Side-chain preferences of a minibinder against a Propionispira tetratricopeptide repeat protein

The starting design is a 63-residue minibinder that lays two helices, joined by a loop, against a largely helical surface of a tetratricopeptide repeat-containing protein from Propionispira. All structures and binding effects described here are predicted by computation, and none is measured in the laboratory.

Target sequence: MFFWNNNKKKQEVPVIEKVEVADIEKLKEKIECLETDLTAALGKDRIACLNALGSAYMEIQDTEQAIHYYEISLEEDTVFGKACTDLMSLYNIKRREAAVAKDDEQLQLYLNKIDNLMQTTKTIMRKV

Starting design: MRREERERTEREIRALERAIRQVTEIIEDIIESGRFDREDYRKLQRFEAYLFRLRRILIRRLA

Structure prediction before any mutation:
Amino acid sequence: MFFWNNNKKKQEVPVIEKVEVADIEKLKEKIECLETDLTAALGKDRIACLNALGSAYMEIQDTEQAIHYYEISLEEDTVFGKACTDLMSLYNIKRREAAVAKDDEQLQLYLNKIDNLMQTTKTIMRKV
Amino acid sequence: MRREERERTEREIRALERAIRQVTEIIEDIIESGRFDREDYRKLQRFEAYLFRLRRILIRRLA
């Protein structure tokens, strides 16, 4: 017996596009401000700024820049949190792109980055 | 448990839940693509099991 669900097409889709051209320009202005703030930020303020940049670049779908800032954040403050979880998503985006492009070198690169992130997470959480 | 410890534990549980979702998606994507090393698949499965175990431990602390 097949199970019927007329609402299958109504599944929550995280890909609902909420970014429009006008919103992109506001995000770019936010990014410029954050990059300026970063030049003088220290300690926890610096980490917060790096994470805000990673998040903002994710919102405009600039995967490479989002990875850049989140990797710096994690290198300088190795904790389990948003940088780790967002990096997993970003690395998987790059892995998927490499798989579609049949680019074996990039595919292995991002699989290795995912593996390294898993090892880092285990190290951080070992004290649990 | 002190309020600060409870709030930190709750944040860690939410981060674990996000990480579990991401790992599940990676596993599904890798299987669908057909371009994966068997060892990469096993590493991801073991890591997901590890995250679930940590989540269980932290939830127990809130009880």

Residues numbered up to 63 in what follows belong to the binder, and those from 80 upward to the target. On the binder's first helix, Ala15, Leu16 and Ala19 gather around the target loop residue Phe80. Arg18 rests on Thr85, Gln22 and Val23 meet Met88, and Ile26 lies against Asn92 and Ile114. Farther along, Asp29 engages Asn92, Arg95 and Arg96, while Arg35 in the loop pairs with Asp104. On the second helix, Lys43 forms a salt bridge with Asp115, and Leu44, Phe47, Tyr50 and Leu54 cover the target from Met118 to Met125. Each new design is made from the current lead, initially this starting design, and compared with it.

1. Phe47Val is predicted to diminish binding greatly. The phenylalanine ring on the second helix lies among the target's Met88, Met118, Thr121 and Lys122, whereas the valine design has no reliable bound arrangement. A short, branched side chain probably cannot span this surface.

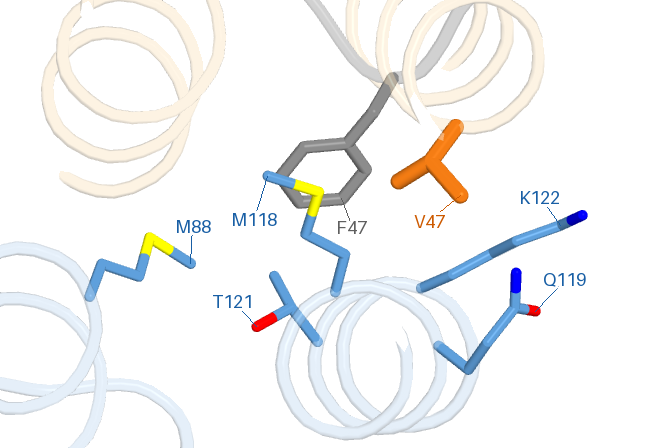
Phe47Val, with the old side chain in gray, the new one in orange, and target residues Met88, Met118, Thr121 and Lys122 in blue. Each close-up shows one of several predicted models, with close polar atoms joined by dashes; some don't hold up in repeat predictions, and the text doesn't count them.

2. The Gln22Asp design is predicted to bind more weakly. Glutamine lies against Met88 and Ser89, and with aspartate the binder's placement becomes uncertain. One plausible cost is holding a charged group, which prefers water, beside the nonpolar methionine.

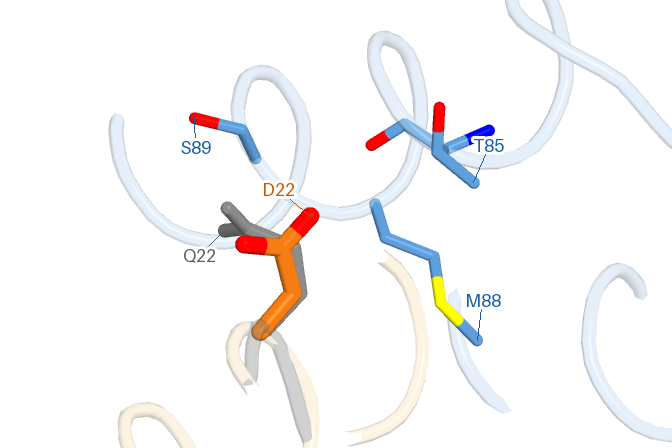
Gln22Asp laid onto the earlier design's pose, with target Thr85, Met88 and Ser89.

3. For Ala19Ser, the predicted effect is strongly negative. The alanine methyl group touches Phe80, but no dependable complex emerges with serine. Its hydroxyl may be shielded from water here without finding a hydrogen-bond partner.

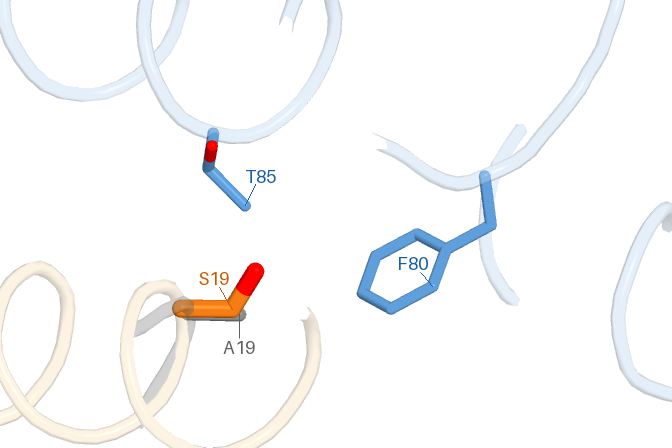
Ala19Ser superimposed on the earlier pose, beside target Phe80 and Thr85.

4. Leu16Trp is computed to be highly unfavorable. Leucine also sits against Phe80, and the tryptophan design cannot be placed with confidence. The large, rigid indole may not fit where leucine does.

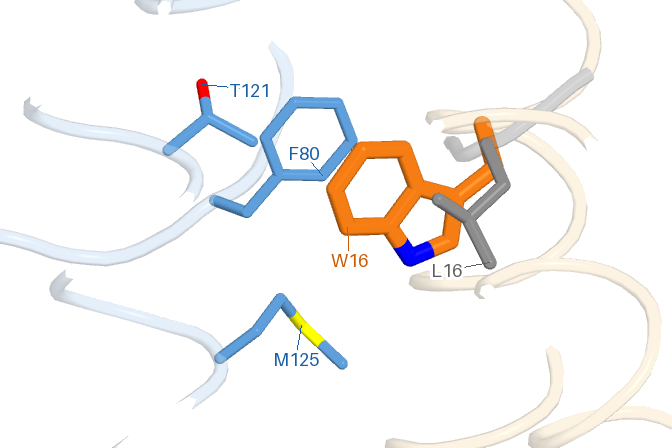
Leu16Trp with target Phe80, Thr121 and Met125.

5. Phe47Ile is predicted to impair binding severely. As with valine, the ring's contacts with Met88, Met118, Thr121 and Lys122 give way to an ill-defined complex. Together the two designs suggest that hydrophobicity is insufficient here, and that the ring's reach or flat shape matters.

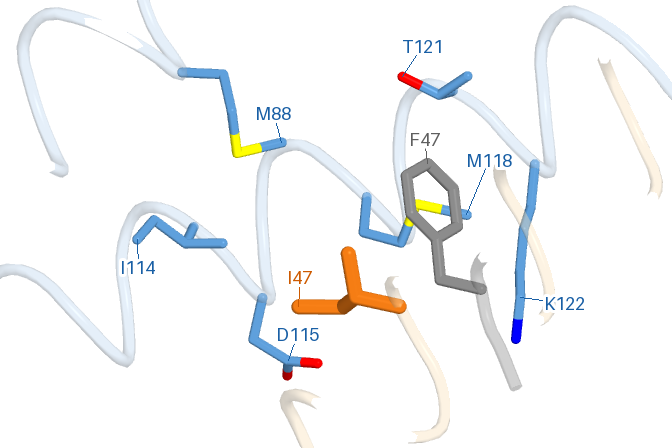
Phe47Ile among target Met88, Ile114, Met118, Thr121 and Lys122.

6. With Ala15Leu/Asp29Trp, the design is predicted to bind far more weakly. Ala15 originally touches Phe80, while Asp29 hydrogen-bonds to Asn92 and forms salt bridges with Arg95 and Arg96. Neither replacement has a trustworthy position on the target. Tryptophan cannot supply the negative charge, but crowding by leucine could also contribute.

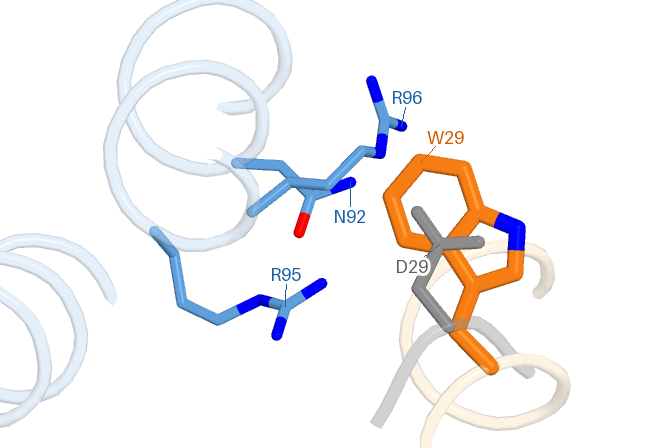
Asp29Trp laid onto the earlier pose, facing target Asn92, Arg95 and Arg96.

7. Leu54Lys is predicted to improve binding. Lysine keeps leucine's contact with Met125 and adds hydrogen bonds to the backbone of Met125 and Val128, at the target's C-terminus. Its hydrocarbon stem apparently stands in for leucine while its amino group reaches exposed backbone oxygens. Elsewhere, Leu16 gains Met125, Tyr50 hydrogen-bonds to the Lys122 backbone, and Ile26 loses Ile114. This design becomes the current lead.

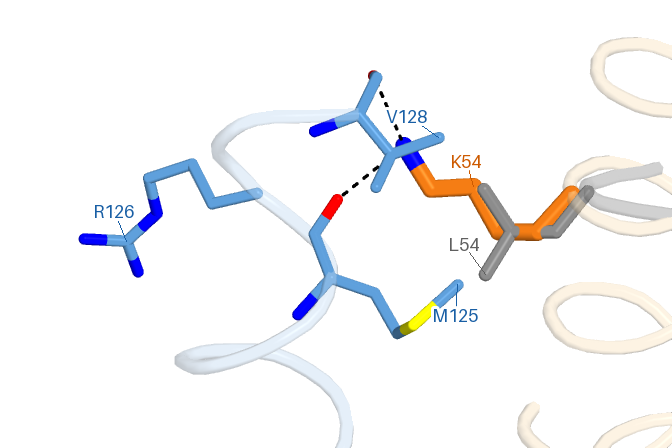
Leu54Lys with target Met125, Arg126 and Val128.

8. The predicted effect of Leu16Asp is strongly negative. Leucine now touches both Phe80 and Met125, and aspartate leaves the binder without a settled position. Given the tryptophan result, this site seems to need a nonpolar side chain of moderate size.

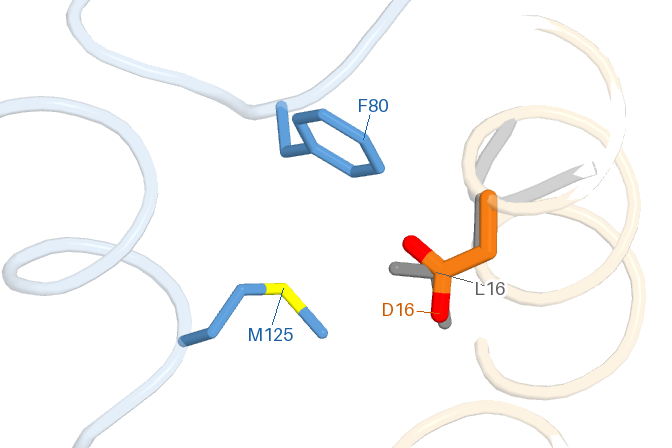
Leu16Asp superimposed on the earlier pose, near target Phe80 and Met125.

9. Ala15Thr/Ala19Val leaves predicted binding essentially unchanged. Both positions retain Phe80, with threonine also reaching Gly81 and valine reaching Thr85. The added contact brings no evident net benefit, and the pair is not carried forward.

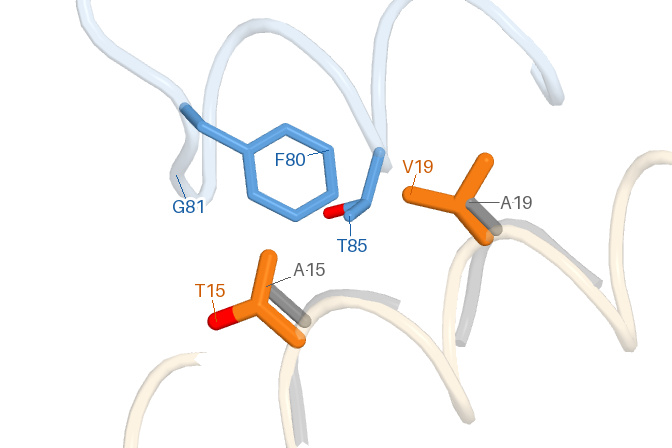
Ala15Thr/Ala19Val with target Phe80, Gly81 and Thr85.

10. Ala19Gly is predicted to boost binding and joins the current lead. Glycine gives up alanine's contact with Phe80 and only grazes Thr85, while Ile57 on the second helix comes to rest on Val128. The local contacts do not explain the gain, although removing the methyl group may let the binder settle differently. Since valine is tolerated alongside Thr15, serine's penalty more likely reflects polarity than size.

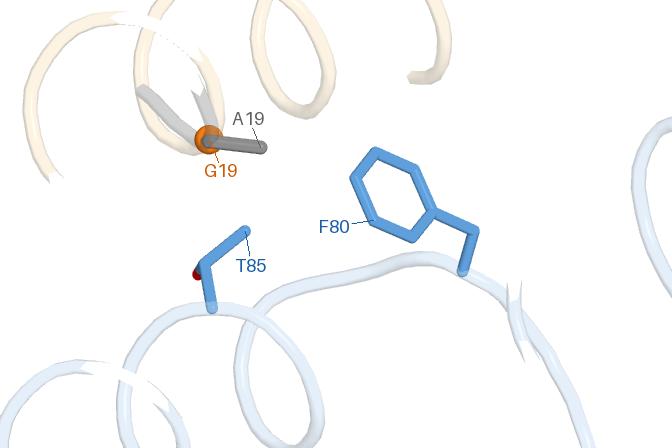
Ala19Gly beside target Phe80 and Thr85.

11. Leu16Met/Lys54Leu is computed to be very unfavorable. In the current lead, Leu16 touches Phe80 and Met125 and Lys54 engages Met125 and Val128, but the double mutant has no credible docked position. A leucine side chain cannot make lysine's hydrogen bonds, which probably accounts for part of the loss. The share due to methionine is unresolved.

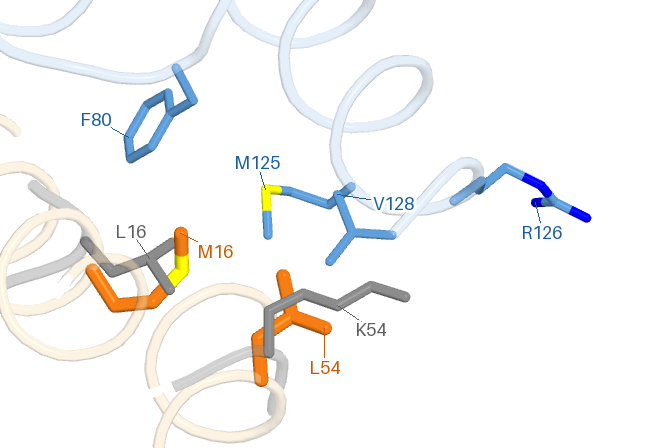
Leu16Met/Lys54Leu with target Phe80, Met125, Arg126 and Val128.

12. The Gln22Ala design is predicted to bind more tightly and becomes the current lead. By this stage glutamine only brushes Thr85, Met88 and Ser89, and alanine does the same, so the contacts offer no explanation. Alanine may help by favoring the helix and removing a poorly used polar group, neither of which aspartate would do.

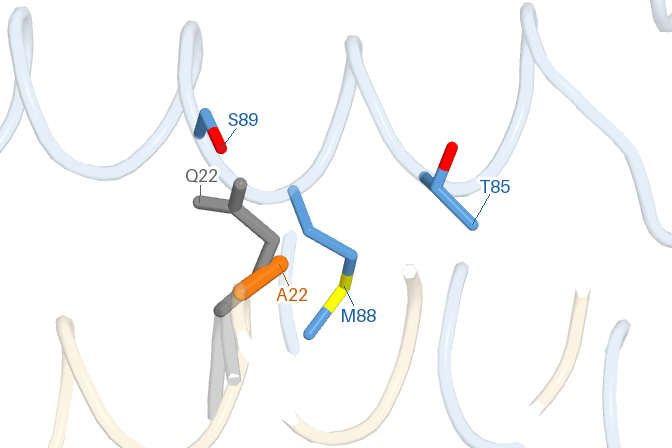
Gln22Ala opposite target Thr85, Met88 and Ser89.

13. Ile26Thr is computed to be roughly neutral. Isoleucine touches Met88 and Asn92, whereas the smaller threonine keeps only Asn92. Ala22 now meets Met88, perhaps compensating. The current lead retains isoleucine.

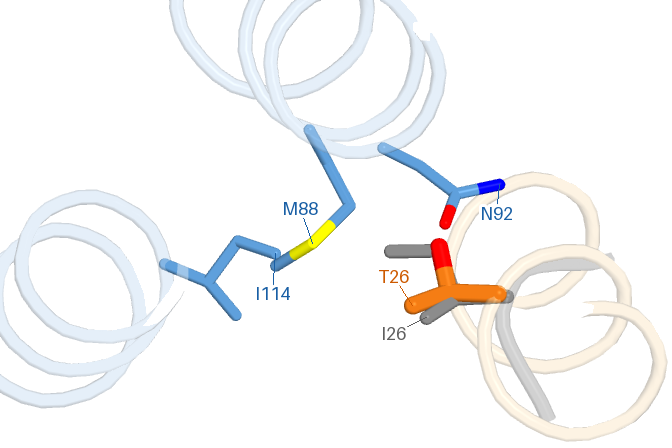
Ile26Thr with target Met88, Asn92 and Ile114.

14. For Ile30Met/Ser33Thr, late in the first helix, the predicted effect is positive. Methionine lies against Arg95, which isoleucine by now scarcely reaches. Where serine has no steady contact, threonine hydrogen-bonds to Arg95 and rests on Arg96. In addition, Glu32 forms a salt bridge with Arg96, Arg35 meets Lys102, and Ala22 meets Met88. Fuller engagement of the target's arginines, through both their stems and their charged ends, is a plausible cause, though neither mutation can be credited alone. Both enter the current lead.

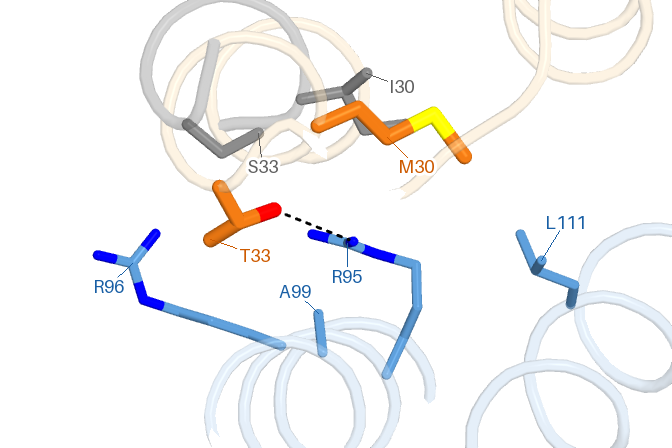
Ile30Met/Ser33Thr with target Arg95, Arg96, Ala99 and Leu111.

15. Leu44Val/Glu48Leu makes little difference to predicted binding and is not retained. Valine preserves the contact with Met118, and position 48 has no steady target partner as either residue. Asp29 gains packing against Arg96, but Ala22 loses Met88, Tyr50 loses its hydrogen bond, and Lys54 loses its packing against Val128. These shifts appear to be minor or to offset one another.

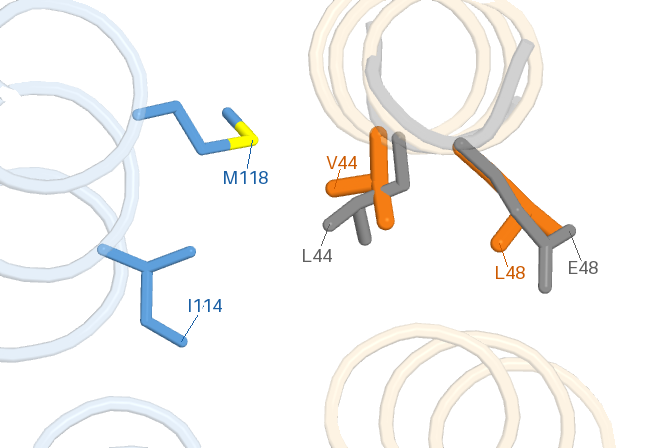
Leu44Val/Glu48Leu with target Ile114 and Met118.

16. Asp29Tyr is predicted to diminish binding sharply. Aspartate hydrogen-bonds to Asn92 and pairs with Arg96, while the tyrosine design yields no reliable complex. This single mutation suggests that the site needs a compact, negatively charged group, consistent with the earlier pair containing Asp29Trp.

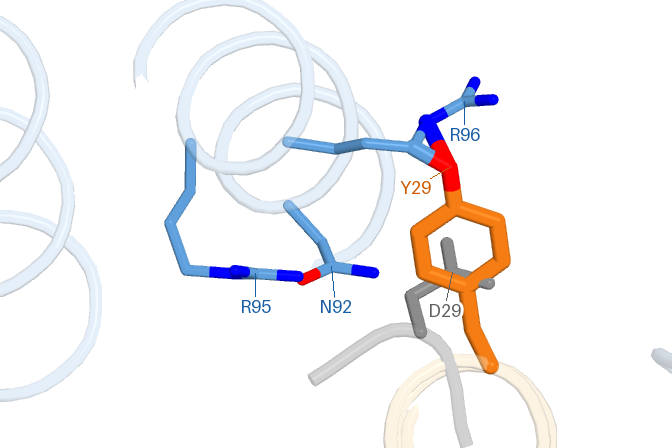
Asp29Tyr laid onto the earlier pose, with target Asn92, Arg95 and Arg96.

17. With Tyr50Phe, the design is predicted to bind about as tightly as before. The ring still lies against Lys122 and Met125, although the hydrogen bond to the Lys122 backbone disappears with the hydroxyl. That bond seems to add little, possibly because water is an equally good partner. Tyrosine stays in the current lead.

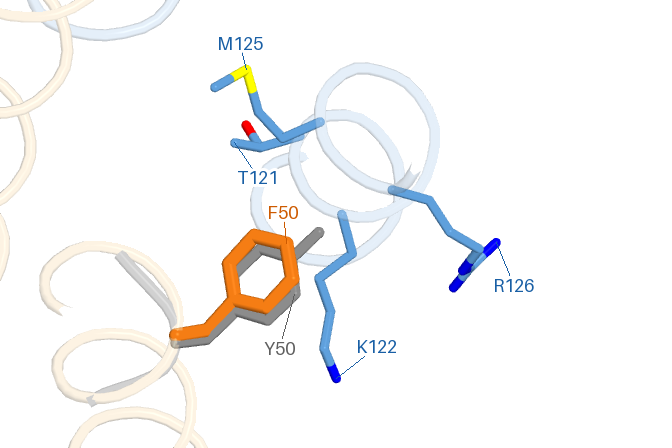
Tyr50Phe beside target Thr121, Lys122, Met125 and Arg126.

18. Val23Thr has no appreciable predicted effect and is not adopted. Both side chains make only glancing contact with Met88, and their similar shapes may explain the tolerance. Ala22 and Phe47 lose their contacts with Met88 without evident cost.

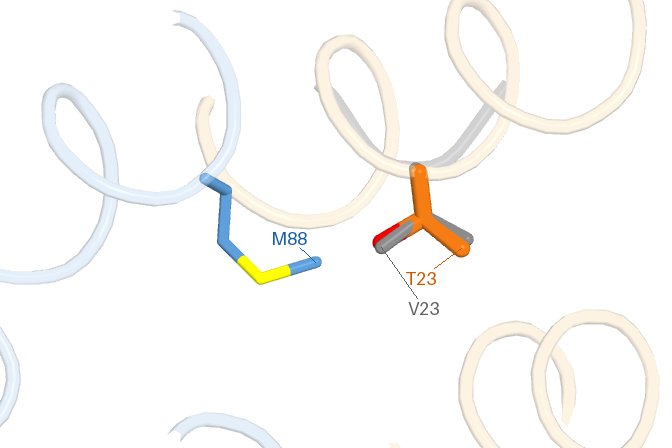
Val23Thr next to target Met88.

19. Asp40Thr, early in the second helix, is predicted to impair binding, so aspartate remains. Either residue touches Leu111, leaving the loss unexplained locally. Elsewhere, Asp29 gains packing against Arg96, but Ala22 loses Met88, Arg35 loses Lys102 and Ile57 loses Val128. Such scattered changes may reflect a small shift of the whole binder.

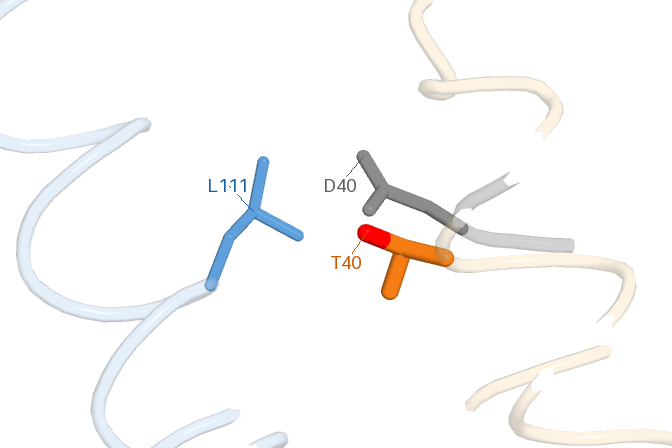
Asp40Thr against target Leu111.

The best design overall is design 14, which carries Ala19Gly/Gln22Ala/Ile30Met/Ser33Thr/Leu54Lys. It is predicted to bind far more tightly than the starting design, and its interface is modelled with confidence.

Final design: MRREERERTEREIRALERGIRAVTEIIEDMIETGRFDREDYRKLQRFEAYLFRKRRILIRRLA

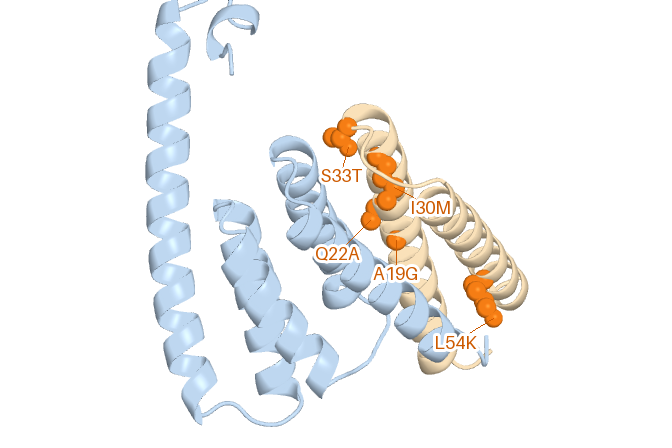
The whole final complex, with the target in pale blue, the binder in pale orange, and side chains that differ from the start as orange spheres.

For this target, the predictions favor a binder with well-fitted nonpolar anchors and polar contacts at both ends of the interface. The anchors are Phe47, whose ring meets the target's Met88, Met118, Thr121 and Lys122, and Leu16, against Phe80 and Met125. At one end, lysine at position 54 hydrogen-bonds to the target's C-terminal backbone. At the other, aspartate at 29 engages Asn92 and Arg96, with methionine at 30 and threonine at 33 favored as a pair beside Arg95 and Arg96. The predictions also prefer glycine at 19, alanine at 22 and aspartate over threonine at 40. They tolerate threonine at 23 or 26, phenylalanine at 50, and valine at 44 together with leucine at 48. They argue against branched aliphatic replacements at 47, great bulk or negative charge at 16, serine at 19, aspartate at 22, and an aromatic ring in place of the acid at 29.